# Editing a nanobody against a Sphingomonas NIL domain-containing protein

The target was a NIL domain-containing protein from Sphingomonas: MTVRFHVAGVASPDLPLRVLNLLAVRSIAVDEARVERDGDTYRIGVAVSGLEEGVAELLLAKMGALVLVESASLG

The starting nanobody, numbered sequentially along its chain, was: EVQLVESGGGLVQPGRSLTLSCAASGFLARFSSVGWYRQAPGKQRELVAAISGGKPYYADSVKGRFTISRDNAKNSIYLQMNSLRPEDTALYYCAASSGSDLGQDYWGQGTQVTVSS

A model of the two together, with the target as the first chain:
């Protein structure tokens, strides 16, 4: 099952890296990552598969708690 | 190791101004991004204003009314809040992050702003 995360936040150069780092430190392979700038906002999409139950909700909570993140959701 | 401490909150009437301050215990210049968040009771925390790479960012709800600034020499971050409205009532948090430490964000404990007659 593919899970898609959507993060919107201030367009800081490090924000996409900090989102991906949440996955990397847990050894979770990323299937697709997209970074799009809309003015002063980054929109970051991350697709992963094979997550164990409850892990998507954990990652979502951690993404929403990152500094400069305005919103995070599952797609 | 790094601490952020907010101050300057209080009770004010609608239409008045307040300045929030955030003192950092280390060199503020190390943080590429700084910001102010707020959380009203029963609501999700929202980003109010930020500085990243020297450029300020504001939520639409505060544009034209709030101004964020940082003074690295004083290790301080400021939020000037003008034309305050009751909907600005919230606990306001200072926050900082660094590109050189991807796993570490820093948050203050918050200062209360209450806008009421």
């Amino acid at each position: 099952m593919t899970v898609r995360f959507h993060v919107a936040g201030v367009a800081s150069p490090d924000l996409p890296l900090r989102v991906l780092n949440l996955l990397a430190v847990r050894s979770i392979a990323v299937d697709e990552a997209r970074v799009e700038r809309d003015g002063d906002t980054y929109r970051i999409g991350v697709a992963v598969s094979g997550l164990e139950e409850g892990v998507a909700e954990l990652l979502l909570a951690k993404m929403g708690a990152l500094v400069l993140v305005e919103s995070a959701s599952l797609g | 190791e790094v601490q952020l401490v907010e101050s300057g909150g209080g009770l004010v009437q609608p239409g008045r101004s307040l300045t929030l301050s955030c003192a950092a215990s280390g060199f503020l210049a190390r943080f590429s991004s700084v910001g102010w968040y707020r959380q009203a009771p029963g609501k999700q925390r929202e980003l109010v204003a930020a500085i990243s790479g020297g450029k300020p960012y504001y939520a639409d709800s505060v544009k034209g009314r709030f101004t964020i600034s940082r003074d690295n020499a004083k290790n301080s971050i400021y939020l000037q809040m003008n034309s305050l409205r009751p909907e600005d009532t919230a606990l306001y948090y200072c926050a900082a992050s660094s590109g050189s430490d991807l796993g570490q964000d820093y948050w203050g404990q918050g200062t209360q702003v209450t806008v009421s007659s």

All structures and outcomes described here were computed, and none was measured.

1. The first variant combined Ser33→Asp in CDR1 with Asp105→Met in CDR3. Ser33 had hydrogen-bonded to target Ser12 and touched Leu68, while Asp105 had formed a salt bridge with target Arg18 and a hydrogen bond to the Val67 backbone. Predicted binding was about the same, so the starting design remained the parent. Asp33 lacked the Ser12 bond and sat near the like-charged target Asp14. Met105 lay against target Leu66 and Val67, perhaps offsetting the lost polar contacts.

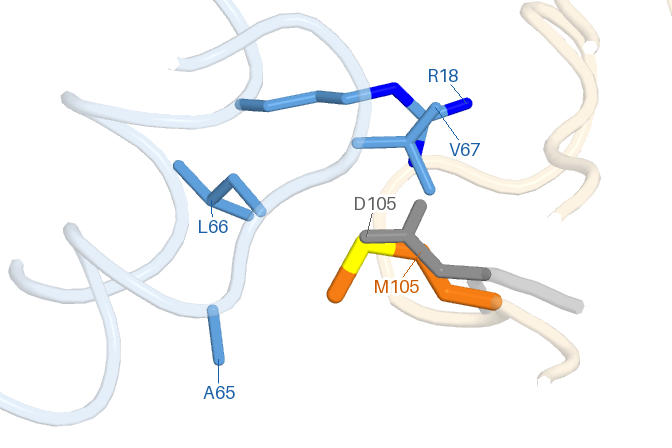
Asp105→Met, with the old side chain in gray, the new one in orange, and target Arg18, Ala65, Leu66 and Val67 in blue. In every panel, a dashed line is a polar contact in that particular model; the text follows the consensus of the predictions, so the two can differ.

2. Ser33→Asp was next paired with Gly53→Tyr, at a CDR2 position that had made no lasting contact. This variant was predicted to bind much more tightly and became the parent. Tyr53 rested on target Pro13 and Asp14, and Asp33 kept the bond to target Ser12. Asp14 gained hydrogen bonds from the binder's Tyr53, Ser32 and Gly99 backbone, which plausibly outweighed its repulsion of Asp33.

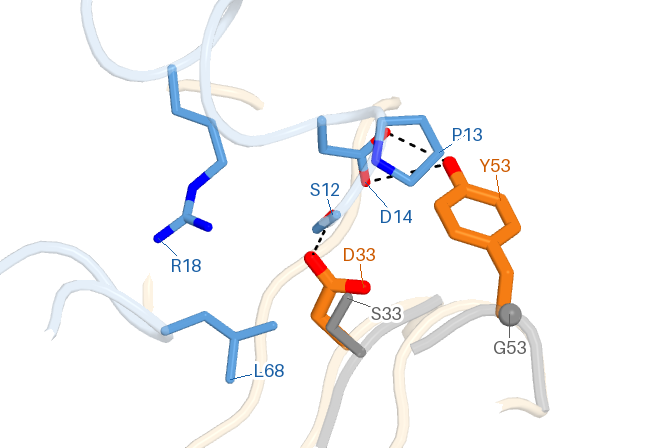
Ser33→Asp and Gly53→Tyr beside target Ser12, Pro13, Asp14, Arg18 and Leu68.

3. Gly103→Gln and Asp105→Ile changed a CDR3 glycine that grazed target Asn21 and the aspartate that held target Arg18 and Val67. The predicted effect was negative, and the parent was kept. Both new side chains only brushed the target, so the salt bridge and backbone bond were apparently given up for little packing.

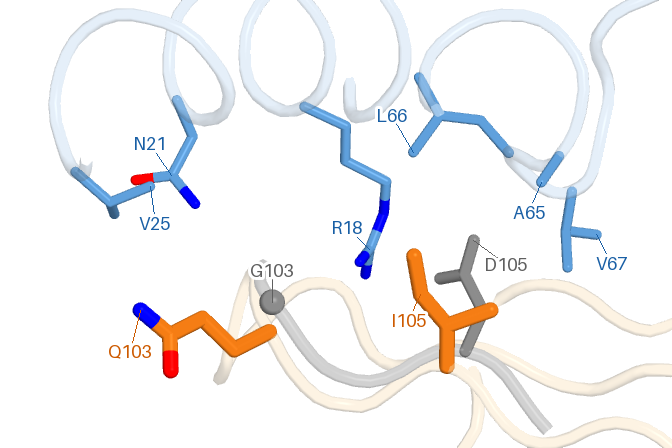
Gly103→Gln and Asp105→Ile near target Arg18, Asn21, Val25 and Val67.

4. In CDR2, Ser52→Gln and Tyr57→Asn replaced a hydrogen-bond partner of target Ser12 and a ring lying on target Val10. The variant was expected to be a far weaker binder and was dropped. It could not be placed reliably on the target, so contacts cannot explain the result.

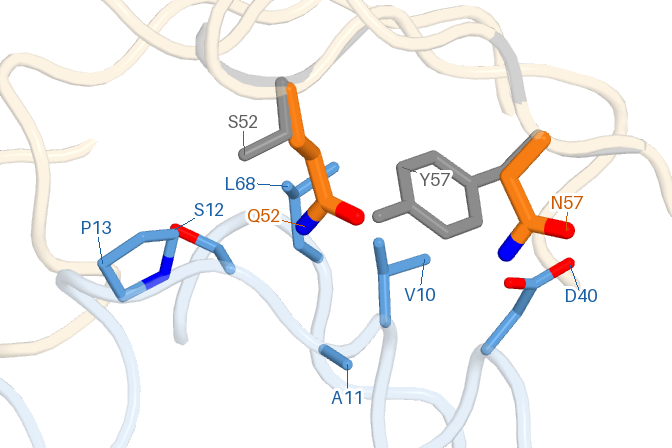
Ser52→Gln and Tyr57→Asn laid onto the parent's pose, near target Val10, Ser12 and Asp40.

5. Ser97→Ala came with Asp105→Met. Both old CDR3 residues had made polar contacts with target Arg18 and leaned on Val67. Predicted binding was stronger, and both edits were carried forward. Ala97 stayed on target Val67, Met105 covered Leu66 and Val67, and the binder's Asp33 now lay against Arg18, with which it had a salt bridge. Nonpolar side chains probably suited this hydrophobic loop, though neither edit was tested alone.

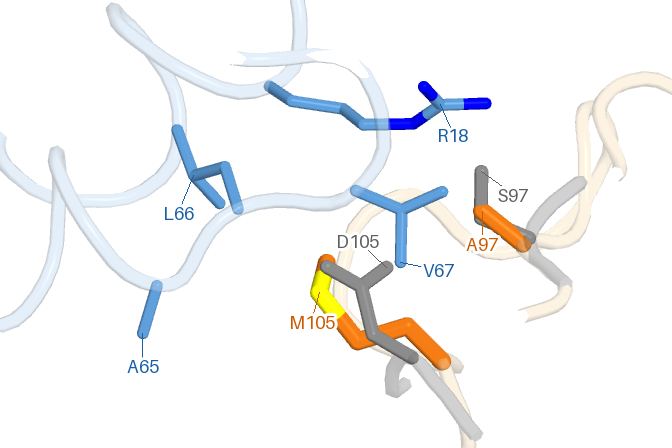
Ser97→Ala and Asp105→Met with target Arg18, Ala65, Leu66 and Val67.

6. Tyr57→Gly and Leu102→Tyr altered the ring on target Val10 and a CDR3 leucine against target Leu17 and Asn21. The variant was predicted to bind more weakly and was set aside. Tyr102 additionally reached target Asp14 and Arg18, but Gly57 made no stable contact. Uncovering Val10 may have cost more than the wider contact returned.

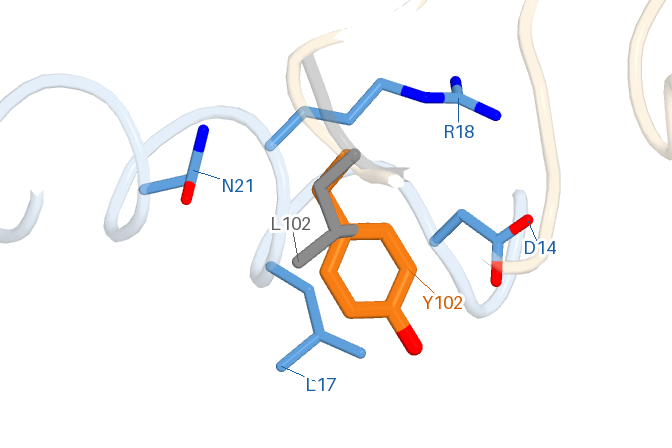
Leu102→Tyr with target Asp14, Leu17, Arg18 and Asn21.

7. Asp33→Ser was combined with Gly99→Leu in CDR3. Asp33 had engaged target Ser12, Arg18 and Leu68, whereas Gly99 had only skimmed target Asp14. Predicted binding was much weaker, and the parent stayed. No dependable pose emerged, so losing the Arg18 salt bridge and losing glycine's flexibility are only possible causes.

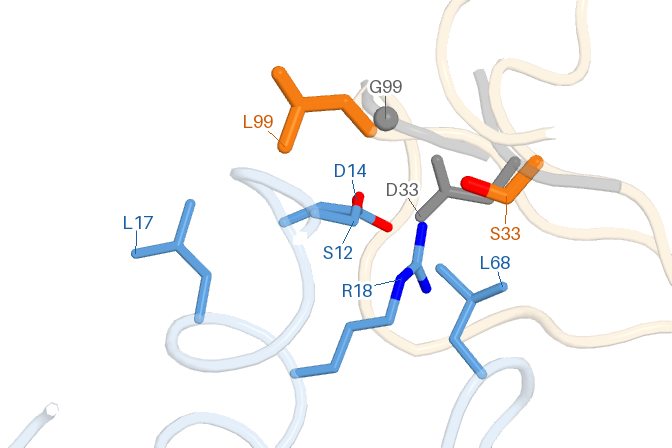
Asp33→Ser and Gly99→Leu near target Ser12, Asp14, Arg18 and Leu68.

8. Ala96→Met and Ala97→Glu replaced neighboring CDR3 alanines, the first just reaching target Val67 and the second resting on it. The predicted effect was strongly negative, and neither edit was kept. The binding arrangement was uncertain, but long side chains, one of them charged, may have fitted poorly beside the nonpolar valine.

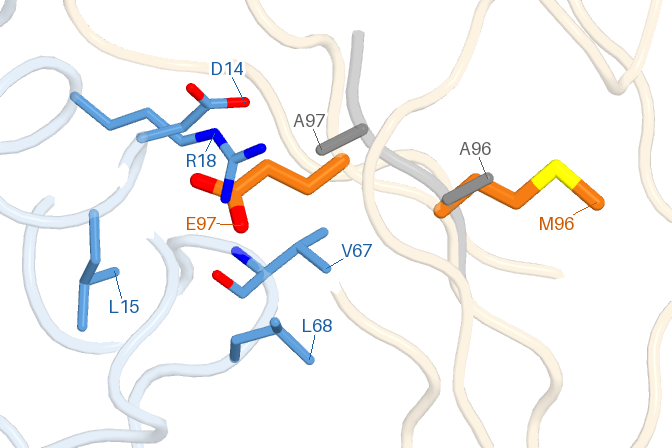
Ala96→Met and Ala97→Glu laid onto the parent's pose, near target Asp14, Arg18, Val67 and Leu68.

9. Ala96→Val and Met105→Ile changed the alanine at the edge of target Val67 and the methionine spanning target Leu66 and Val67. This variant was expected to be a weaker binder and was not adopted. Val96 added no contact, Ile105 missed Leu66, and the binder's Tyr37 lost its hydrogen bond to the target Val69 backbone. Branched isoleucine seemed to lack methionine's reach, consistent with variant 3.

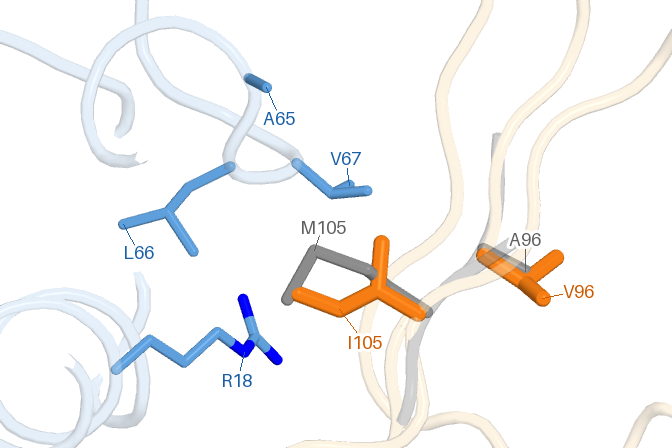
Ala96→Val and Met105→Ile with target Arg18, Ala65, Leu66 and Val67.

10. Asp33→Glu and Tyr57→Lys replaced the salt-bridge partner of target Arg18 and the ring on target Val10. The variant was predicted to bind far more weakly, leaving the parent in place. Lys57 gained hydrogen bonds to target Asp40 and Thr41 and a salt bridge with Glu70. However, Glu33 lost Arg18, and the binder's Tyr37 lost its Val69 bond. The new polar contacts apparently could not make up for disturbing the existing ones.

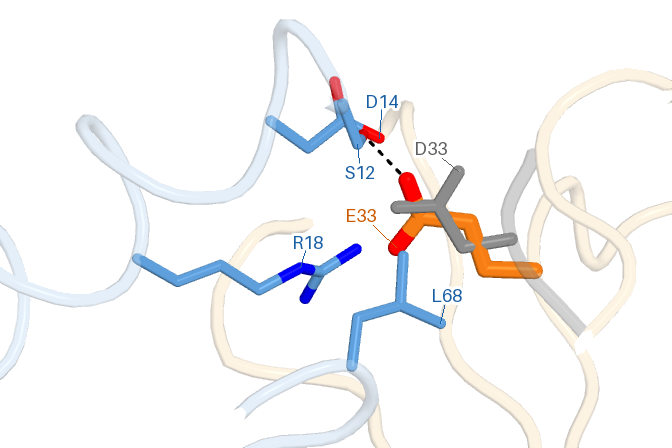
Asp33→Glu beside target Ser12, Asp14, Arg18 and Leu68.

11. Tyr57→Arg and Ala97→Pro changed residues lying on target Val10 and Val67, respectively. Much weaker binding was predicted, and the edits were discarded. Arg57 made the same contacts as Lys57 had, and Pro97 touched target Arg18 and Val67. Elsewhere, the binder's Ser32 and Tyr37 lost bonds to target Asp14 and Val69. Proline may have strained the base of CDR3, or a positive charge may have been a poor substitute for the ring.

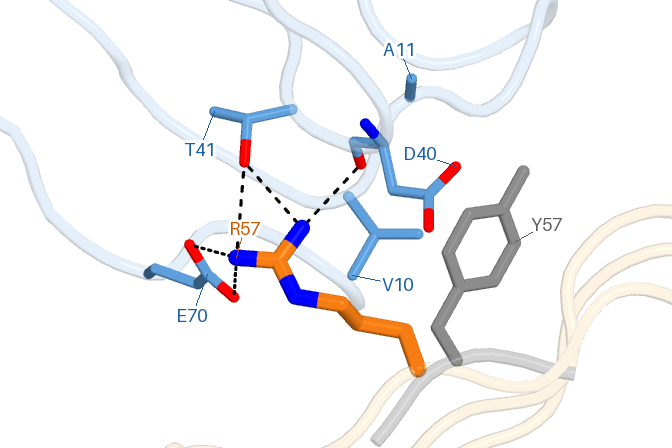
Tyr57→Arg with target Val10, Asp40, Thr41 and Glu70.

12. Tyr53→Val and Tyr57→Phe edited the tyrosine on target Pro13 and Asp14 and the one on target Val10. Predicted binding was weaker, so both tyrosines stayed. Phe57 kept Val10 and added target Glu70, while Val53 retained only Pro13. The lost packing and hydrogen bond at Asp14 were the likelier cause.

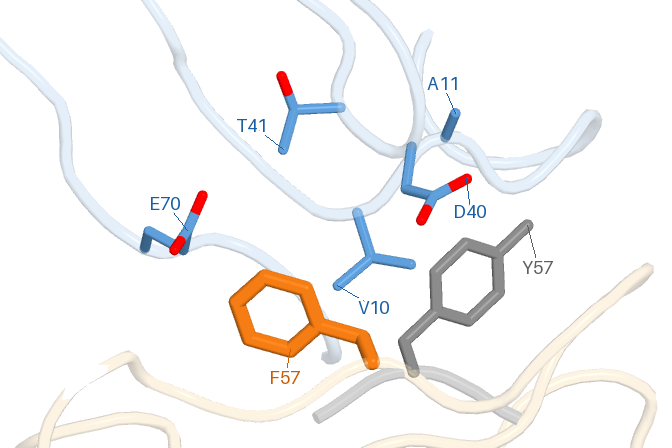
Tyr57→Phe with target Val10, Asp40, Thr41 and Glu70.

13. Asp33→Glu was paired with Leu102→Ser. The aspartate had bridged to target Arg18, and the leucine had covered target Leu17 and Asn21. The variant was expected to be a much weaker binder and was dropped. Glu33 kept the salt bridge this time, but Ser102 made no lasting contact, probably leaving the target helix exposed. As in variant 10, the binder's Tyr37 and Ser52 lost contacts, suggesting that the longer acid also disturbed the fit.

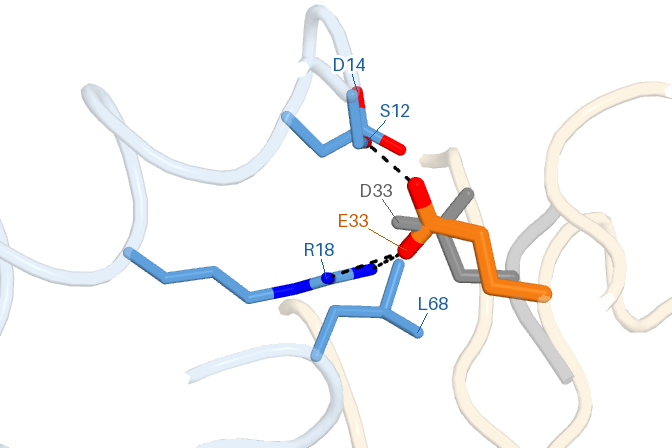
Asp33→Glu among target Ser12, Asp14, Arg18 and Leu68.

14. Asp33→Ala and Gly99→Arg replaced the acid linking target Ser12 and Arg18 and the glycine near target Asp14. The predicted effect was large and negative, and the parent was retained. Ala33 touched only target Leu68, and Arg99 merely grazed Asp14 and Arg18 without forming a salt bridge. The loss of Asp33's polar contacts was a plausible reason.

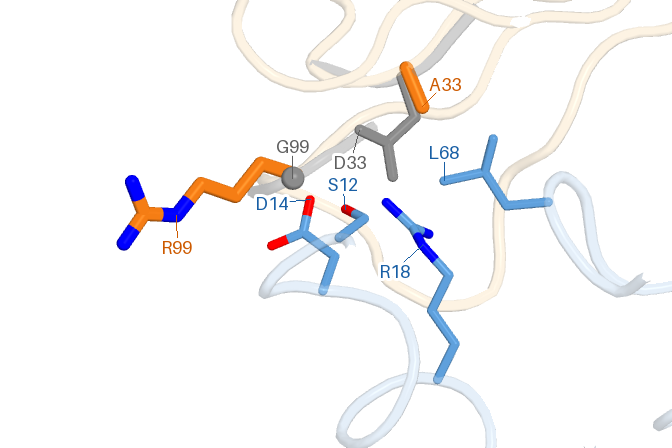
Asp33→Ala and Gly99→Arg with target Ser12, Asp14, Arg18 and Leu68.

15. Ala95→Phe and Gly99→Tyr put rings in CDR3 where alanine had met target Val67 and glycine had skimmed target Asp14. The variant was predicted to bind more weakly and was not kept. Phe95 also reached target Leu68, while Tyr99 remained peripheral. The binder's Asp33 lost its packing against Arg18 and Tyr37 its Val69 bond, so the added bulk may have shifted the interface.

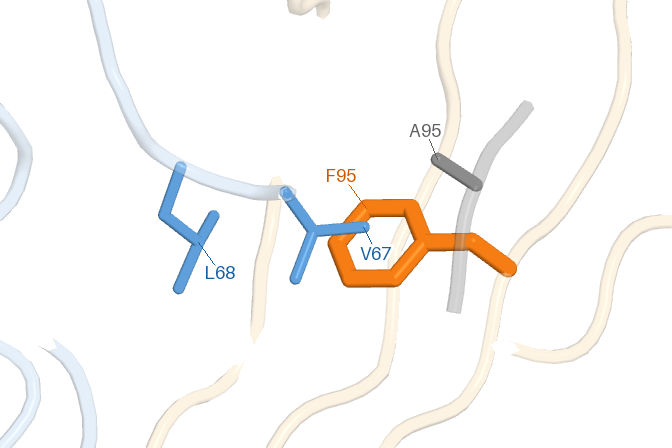
Ala95→Phe beside target Val67 and Leu68.

16. Tyr53→Gly and Ser98→Thr changed the ring on target Pro13 and Asp14 and a CDR3 serine lightly touching target Asp14 and Arg18. Predicted binding was far weaker, and the parent stood. Thr98 behaved much like serine, whereas Gly53 no longer held the target. Together with variants 2 and 12, this pointed to Tyr53 as an important contact.

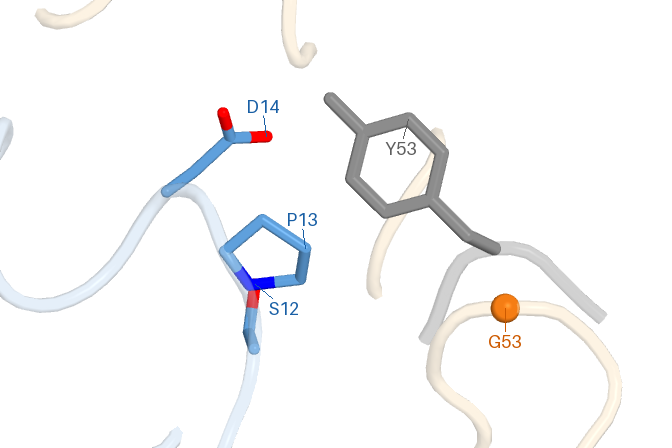
Tyr53→Gly with target Ser12, Pro13 and Asp14.

The best design overall was variant 5, carrying Ser33→Asp, Gly53→Tyr, Ser97→Ala and Asp105→Met. It was predicted to bind much more tightly than the starting nanobody, with moderate confidence in the modelled interface.

Its sequence was: EVQLVESGGGLVQPGRSLTLSCAASGFLARFSDVGWYRQAPGKQRELVAAISYGKPYYADSVKGRFTISRDNAKNSIYLQMNSLRPEDTALYYCAAASGSDLGQMYWGQGTQVTVSS

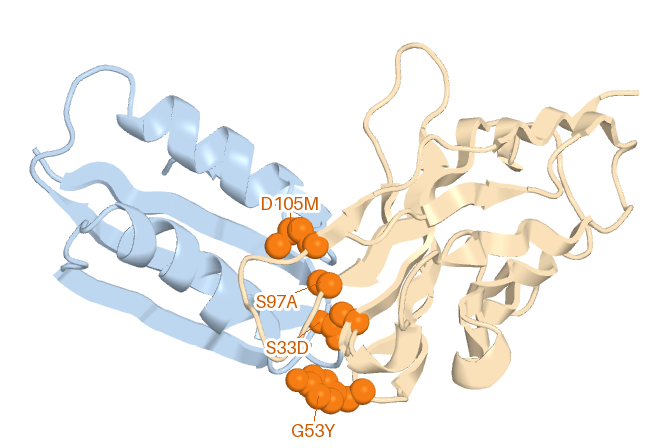
The final complex, with the target in pale blue, the binder in pale orange and the side chains that differ from the start as orange spheres.

The predictions favored a binder that matched two neighboring surfaces, although the paired edits leave each residue's share an inference. At the target's largely polar patch of Ser12, Pro13, Asp14 and Arg18, they favored tyrosine at binder position 53 for both packing and hydrogen bonding, a short acid at 33, and the original serine at 52. On the target's hydrophobic Leu66 to Leu68 loop, they favored small alanines at binder positions 95 to 97 and a flexible methionine at 105, supported by framework Tyr37, Leu47 and Trp107. The binder's Tyr57 and Leu102 covered target Val10 and Leu17 on the flanks. The predictions disfavored variants that shrank positions 53, 57 or 102, replaced Asp33, put isoleucine at 105, or added bulk or charge at 95 to 99, even when new contacts appeared.